Shaping a nanobody against a Pseudomonas cupin

A phenylalanine, set in a loop between two prolines, is the landmark of this binding site on a cupin domain-containing protein from Pseudomonas aeruginosa. The binder is a 122-residue nanobody, numbered sequentially along its chain rather than by an antibody scheme. All structures and binding effects described here are computed predictions, not measurements.

Target sequence: FSTACYMVSMDDASEEFPTFAHPGTEFLHLLEGELIYRHGNQLYPMQAGDSLTFDGEVPHGPEKLVKVPIRLLSIMNYGAD

Starting binder: QVQLQESGGGLVQAGGSLRLSCAASGTSLNIIVAGWYRQAPGKERELVAGIFRSGYTHYADSVKGRFTISRDNAKNTVYLQMNSLKPEDTAVYYCAVLATPSAGSNDLRAYWGQGTQVTVSS

This is the structural model for those sequences.
């Protein structure tokens, strides 16, 4: 198994963030800003201090940046087969 | 600012093939995830294929078995090989990457290309 840790940064509300899908789970913790996060067909509002964890195999990513700057901690746990 | 450039689009007959390329201009990036997206007129942009630094790939169901995403780390380039093209594959194709400025950085940012037109005639 492997774990990757990234700080996702977006400074402008007009920035677009691509969606992706991958095996494993993802943990998000929003450090700064406000956004709406998409996981499949579900939308999750997030404020600073909020966290999400979810199945990465479903397409996911920020849908709308409500208040910038965004600093989003992303921890991805990849499963190996 | 870093810009991605797509190339390889054009007009092709159904059943044909095209290979799209996506390269970063100006600055070398440590690409963690790269993807190809497409947007047909009047439709939302959709994820077509993605490739991770680990080598894992993802494909939309509509393109599985026909399209292949790959990357060349030495050239910092991402490719989409499109075979058995259908008229419904007609769209503007965009590449996007999630990248850090270097291998020692965890500062992940998104970069988008300008788009390249792919038109598949019947």
């Amino acid at each position: 198994f492997s774990t990757a840790c990234y700080m996702v940064s977006m400074d402008d509300a007009s920035e677009e963030f691509p969606t992706f899908a991958h095996p494993g789970t993802e943990f998000l913790h929003l450090l700064e800003g406000e956004l709406i996060y998409r996981h499949g067909n579900q939308l999750y509002p997030m404020q600073a201090g909020d966290s999400l964890t979810f199945d990465g195999e479903v397409p996911h990513g920020p849908e709308k940046l409500v208040k910038v700057p965004i600093r989003l901690l992303s921890i991805m746990n990849y499963g190996a087969d | 600012q870093v810009q991605l450039q797509e190339s390889g689009g054009g007009l092709v007959q159904a059943g044909g093939s095209l290979r799209l390329s996506c390269a970063a201009s100006g600055t070398s990036l440590n690409i963690i995830v790269a993807g190809w997206y497409r947007q047909a007129p009047g439709k939302e942009r959709e994820l077509v294929a993605g490739i991770f630094r680990s080598g894992y790939t993802h494909y939309a169901d509509s393109v599985k078995g026909r399209f292949t995403i790959s990357r060349d780390n030495a050239k910092n380039t991402v490719y989409l090989q499109m075979n058995s093209l259908k008229p419904e594959d007609t769209a503007v194709y965009y590449c996007a990457v999630l990248a850090t400025p270097s291998a020692g950085s965890n500062d992940l940012r998104a970069y988008w290309g300008q788009g390249t037109q792919v038109t598949v005639s019947s």

That phenylalanine is the target's F20, in the loop running from E16 to P23. At the start, the binder meets this loop with its framework and all three CDRs, while CDR3 also lies along the target strand bearing Y6 to S9. The starting binder serves as the first lead.

The binder is first altered by F52M, in CDR2, and its predicted grip stays about as it was. The phenylalanine rests against target A21 and H22, whereas methionine reaches H22 and Y78. A flexible nonpolar chain seems able to stand in for the ring, but the mutation is not kept.

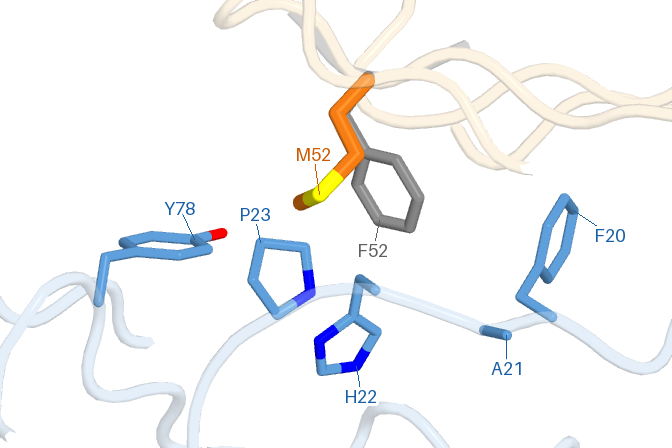
F52M is shown with target F20, A21, H22, P23 and Y78, with the old side chain gray, the new one orange and target residues blue. The close-ups each come from a single predicted structure, whose polar contacts are dashed; some don't hold up in repeat predictions, and the text doesn't count them.

Under Y56K, also in CDR2, predicted binding is better. The tyrosine lies against target H22 and P23; lysine keeps P23 and forms a salt bridge with target D81. Binder R53 also gains a hydrogen bond to target Y6, though binder R109 loses its salt bridge to target D11. The new charge pair plausibly contributes to the gain, and this design becomes the current lead.

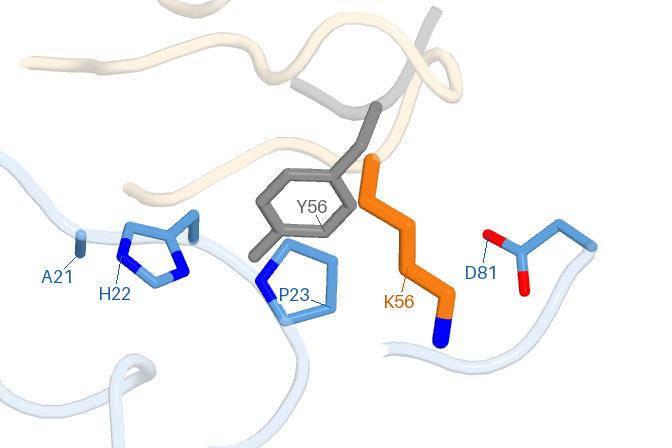
Y56K is shown with target A21, H22, P23 and D81.

Here V33A and A34G in CDR1, with H58N in CDR2, keep modeled binding roughly steady. Alanine at 33 still meets target F20, and position 34 only grazes it either way. Asparagine at 58 trades histidine's contacts with target A21 and P59 for a hydrogen bond to the A21 backbone. Gains and losses may cancel, and the lead is unchanged.

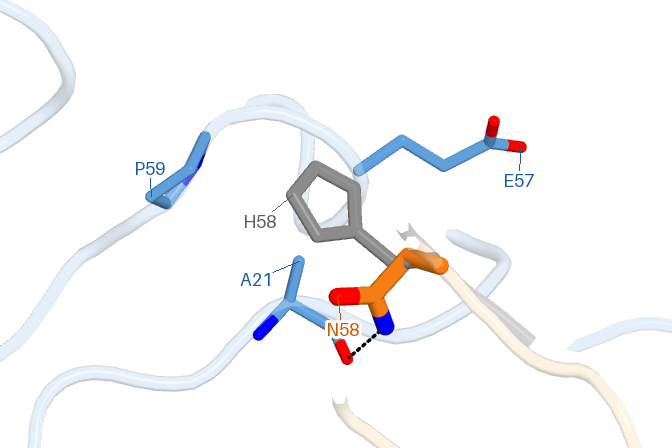
H58N is shown with target A21, E57 and P59.

The modeled complex suggests that V33A, S54N and K56F together tighten binding. Phenylalanine at 56 gives up the D81 salt bridge but spreads across target A21, H22, P23 and E57. Alanine at 33 keeps its contact with target F20, and asparagine at 54 stays at the fringe. The broad ring contact is an appealing explanation, although no mutation is isolated. All three pass into the current lead.

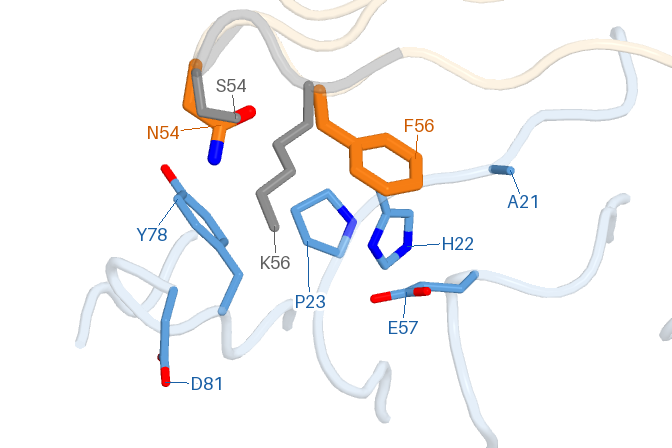
K56F and S54N are shown with target A21, H22, P23, E57, Y78 and D81.

Next the binder is altered by A96V, at the base of CDR3, and its predicted grip loosens. Alanine touches target P18, and valine adds F20, but binder N106 loses its hydrogen bond to the target C5 backbone. The branched side chain may crowd a snug spot and displace its neighbors. Alanine stays.

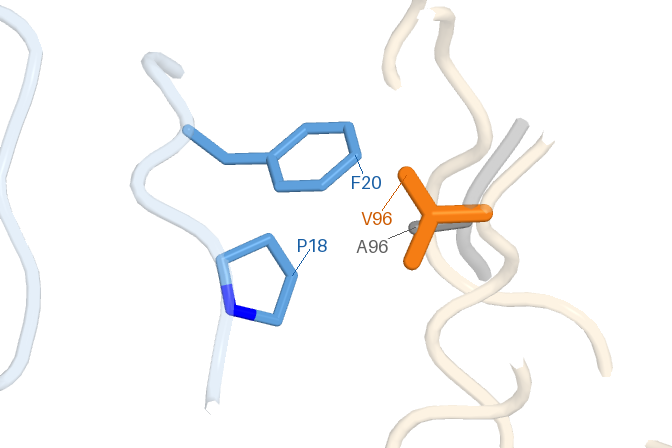
A96V is shown with target P18 and F20.

Under A33M, I51L and L108W, computed binding is worse. Methionine at 33 reaches target M76 as well as F20, while CDR2 position 51 loses its faint touch on F20. In CDR3, tryptophan at 108 exchanges leucine's contact with target V8 for M7 and adds a backbone hydrogen bond to S9. Binder F56 also loses target A21. The added bulk may unsettle the fit, and the set is dropped.

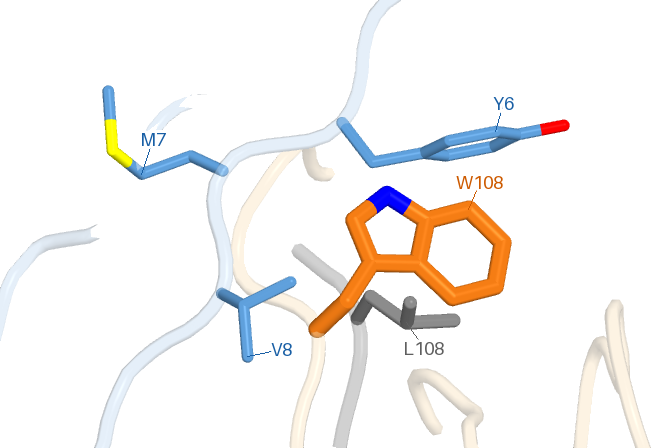
L108W is shown with target Y6, M7 and V8.

Here F52I, L98F and L108Y lower predicted binding. In the current lead, binder F52 touches target F20, H22, P23, M76 and Y78; isoleucine retains only H22 and Y78. In CDR3, phenylalanine at 98 keeps target F17 and trades P18 for Y6, V8 and F20, while tyrosine at 108 loses V8. Binder F56 slips off target A21, H22 and E57. The cost cannot be assigned to one mutation, and none is kept.

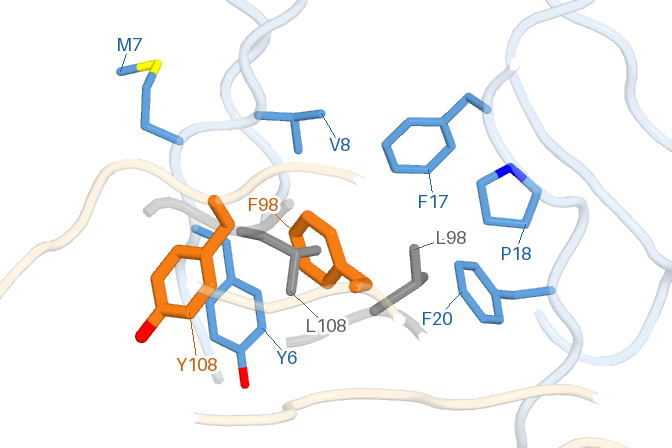
L108Y and L98F are shown with target Y6, M7, V8, F17, P18 and F20.

The model suggests that L98I leaves binding essentially unchanged. Like leucine, isoleucine lies against target F17 and P18, and it picks up F20 as binder A33 loses it. Either aliphatic shape appears to suit this nonpolar patch, and the lead keeps leucine.

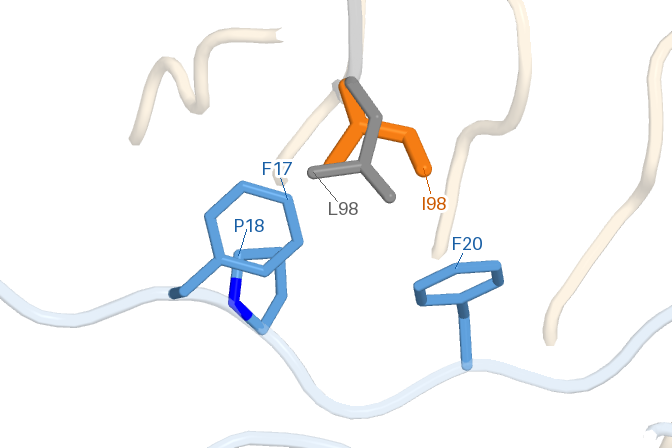
L98I is shown with target F17, P18 and F20.

When the binder is altered by F56R, its predicted grip loosens. Arginine keeps target P23 and forms a salt bridge with E57, but gives up A21 and H22. This charge pair apparently cannot replace the ring's broad contact. Lysine, which improved on tyrosine in the earlier prediction, paired with D81 instead, so neither charge nor aromaticity alone explains this position. Phenylalanine stays.

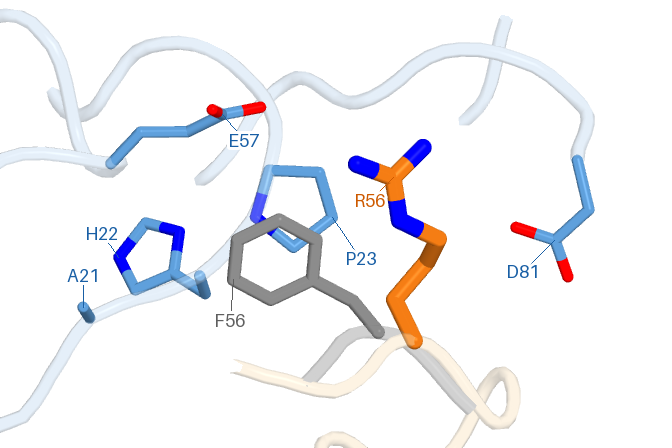
F56R is shown with target A21, H22, P23, E57 and D81.

Under the CDR2 mutations I51K, F52N and R53T, modeled binding is largely unaffected. Position 51 remains marginal, asparagine at 52 touches only target F20, and threonine at 53 lacks arginine's hydrogen bond to target Y6. The contacts do not explain why so much can be shed at so little cost. The lead stands.

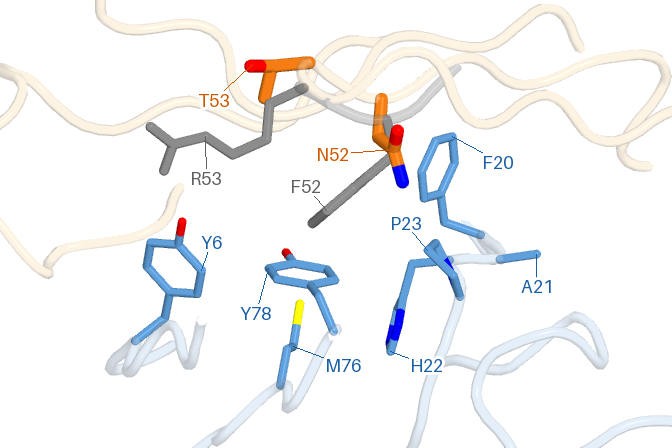
F52N and R53T are shown with target Y6, F20, A21, H22, P23, M76 and Y78.

Here N54R, F56Q and D107N lower computed binding. Arginine at 54 gains a hydrogen bond to target S2 and a salt bridge to D81, but glutamine at 56 holds only P23. CDR3 position 107 just brushes target M7 in both forms. The result is consistent with the cost of removing the ring seen in F56R, and the set is discarded.

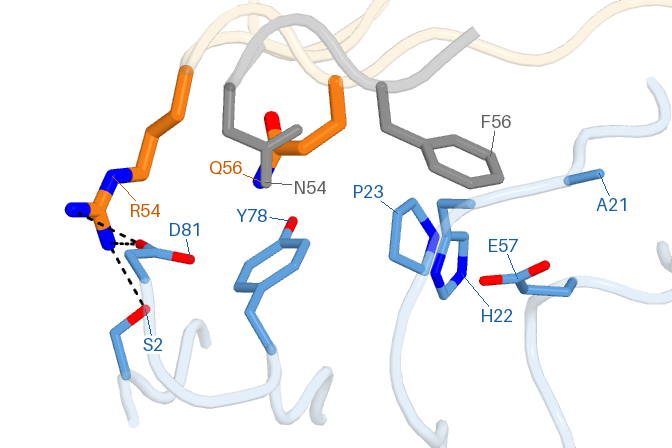
F56Q and N54R are shown with target S2, A21, H22, P23, E57, Y78 and D81.

The modeled complex suggests that G35S, at the end of CDR1, greatly loosens binding. Glycine only skims target F20, and serine skims T19 and F20, while binder N106 again loses its bond to the target C5 backbone. These small changes hardly account for so large a drop. Perhaps the lack of a side chain leaves room for the target loop, and glycine is retained.

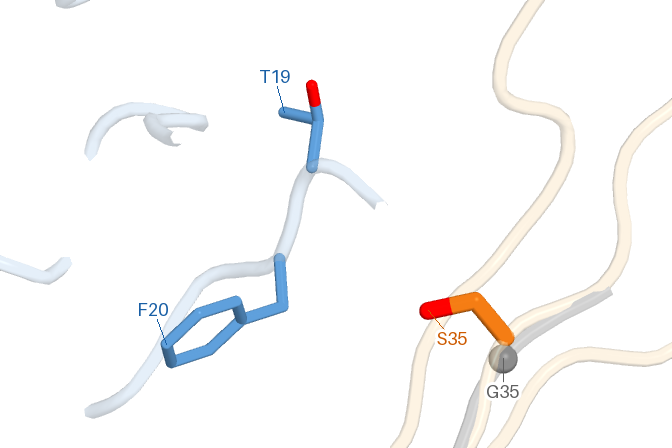
G35S is shown with target T19 and F20.

The binder is then altered by I51Q, F52Y and L108I, and its predicted grip loosens sharply. Glutamine at 51 makes no lasting contact. Tyrosine at 52 hydrogen-bonds to the target A21 backbone but loses P23, M76 and Y78, and isoleucine at 108 loses target V8. Binder F56 also parts from target A21 and E57. The new hydroxyl may shift CDR2, though its effect is not isolated. The lead is unchanged.

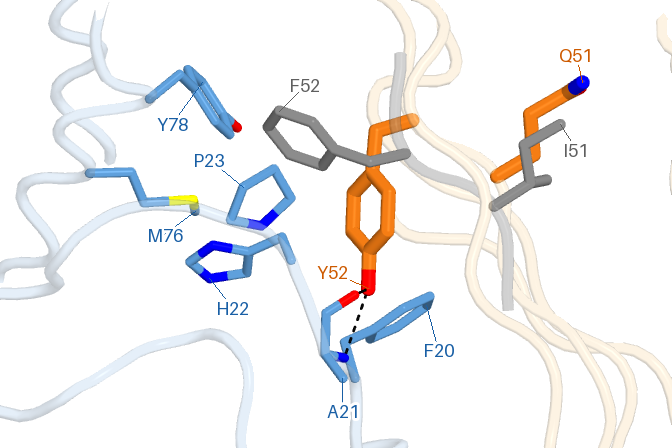
F52Y and I51Q are shown with target F20, A21, H22, P23, M76 and Y78.

Under L108I alone, predicted binding is worse, though less so than with the preceding trio. Isoleucine keeps leucine's contacts with target Y6 and V8 and its backbone bond to M7, even adding one to S9. Farther away, binder F52 loses target P23 and M76. Leucine's shape may seat the whole binder better, which would also fit the tryptophan and tyrosine designs. Leucine stays.

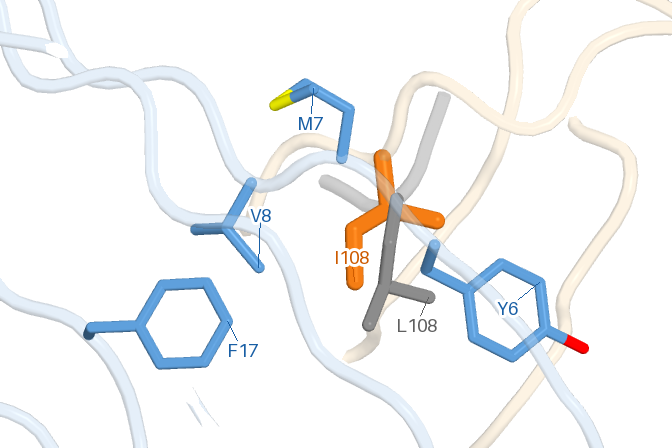
L108I is shown with target Y6, M7, V8 and F17.

Here I51L keeps computed binding about steady. Isoleucine scarcely reaches target F20, and leucine has no consistent contact, so little is at stake. This hints that the earlier loss with A33M and L108W owes more to those mutations. I51L is not adopted.

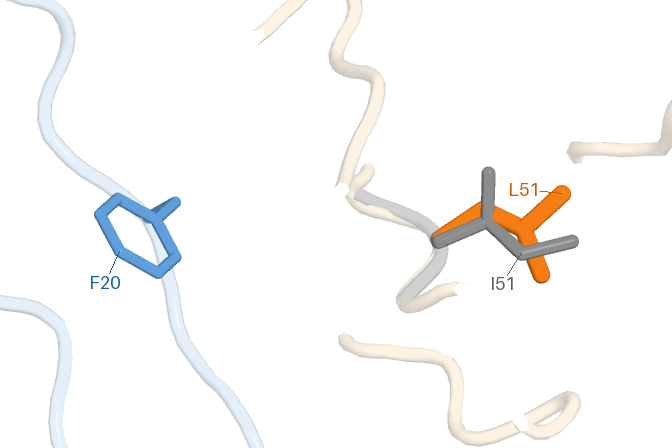
I51L is shown with target F20.

The model suggests that A34G makes no real difference to binding. Removing the methyl group ends only a glancing contact with target F20, in keeping with the neutral combination that included this mutation earlier. The lead keeps alanine.

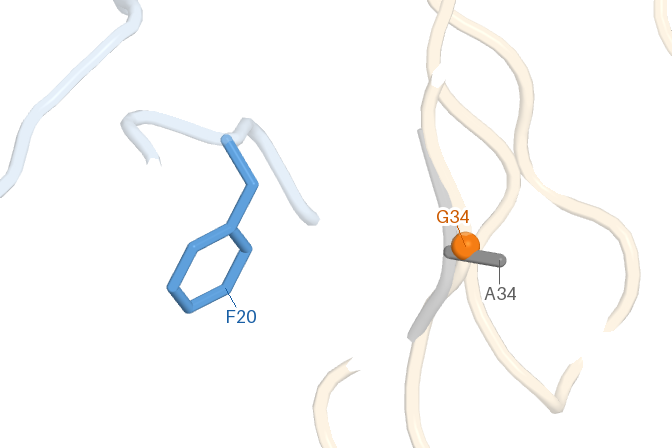
A34G is shown with target F20.

The binder is altered by I32F, in CDR1, and its predicted grip loosens. Isoleucine leans on target Y6, and phenylalanine extends to A4, M76 and Y78 as well. Meanwhile binder F52 loses target P23 and M76, so the new ring may compete with it for space. Isoleucine stays.

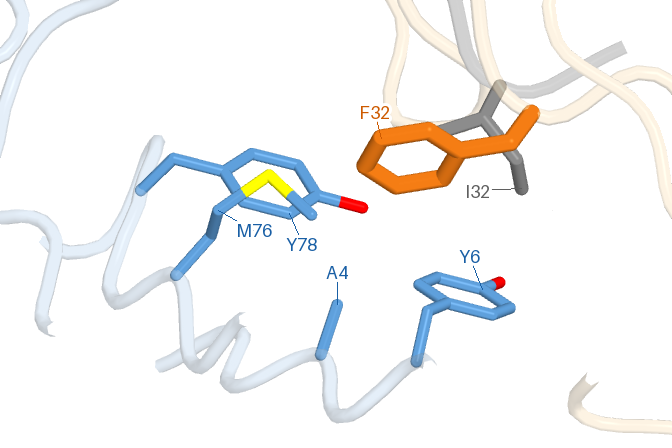
I32F is shown with target A4, Y6, M76 and Y78.

The best design overall is therefore the one produced by V33A, S54N and K56F, which differs from the start by V33A, S54N and Y56F. Its predicted binding is far better than the starting binder's, and its interface is modeled with confidence.

Final binder: QVQLQESGGGLVQAGGSLRLSCAASGTSLNIIAAGWYRQAPGKERELVAGIFRNGFTHYADSVKGRFTISRDNAKNTVYLQMNSLKPEDTAVYYCAVLATPSAGSNDLRAYWGQGTQVTVSS

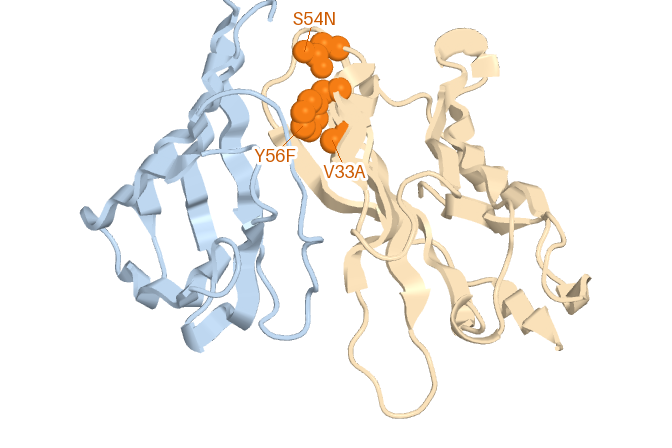
The final complex is shown with the target pale blue, the binder pale orange and side chains that differ from the start as orange spheres.

The predictions favor a close, largely nonpolar fit to the target's loop and neighboring strand. Binder position 56 does best with phenylalanine across target A21, H22, P23 and E57. The target's F17 to F20 stretch favors glycine at binder 35, alanine at 96, and leucine or isoleucine at 98. Along the strand, target Y6 and V8 favor leucine at binder 108, with isoleucine at 32 also against Y6. Binder Y37, R45, N106 and W112 supply polar contacts to the loop and strand, though they were never varied. Binder positions 34 and 51 tolerate conservative changes, and 52 accepts methionine despite phenylalanine's wide reach. The models argue against enlarging binder 32, 35 or 96, reshaping 108, or trading the ring at 56 for arginine, even when such a change adds contacts.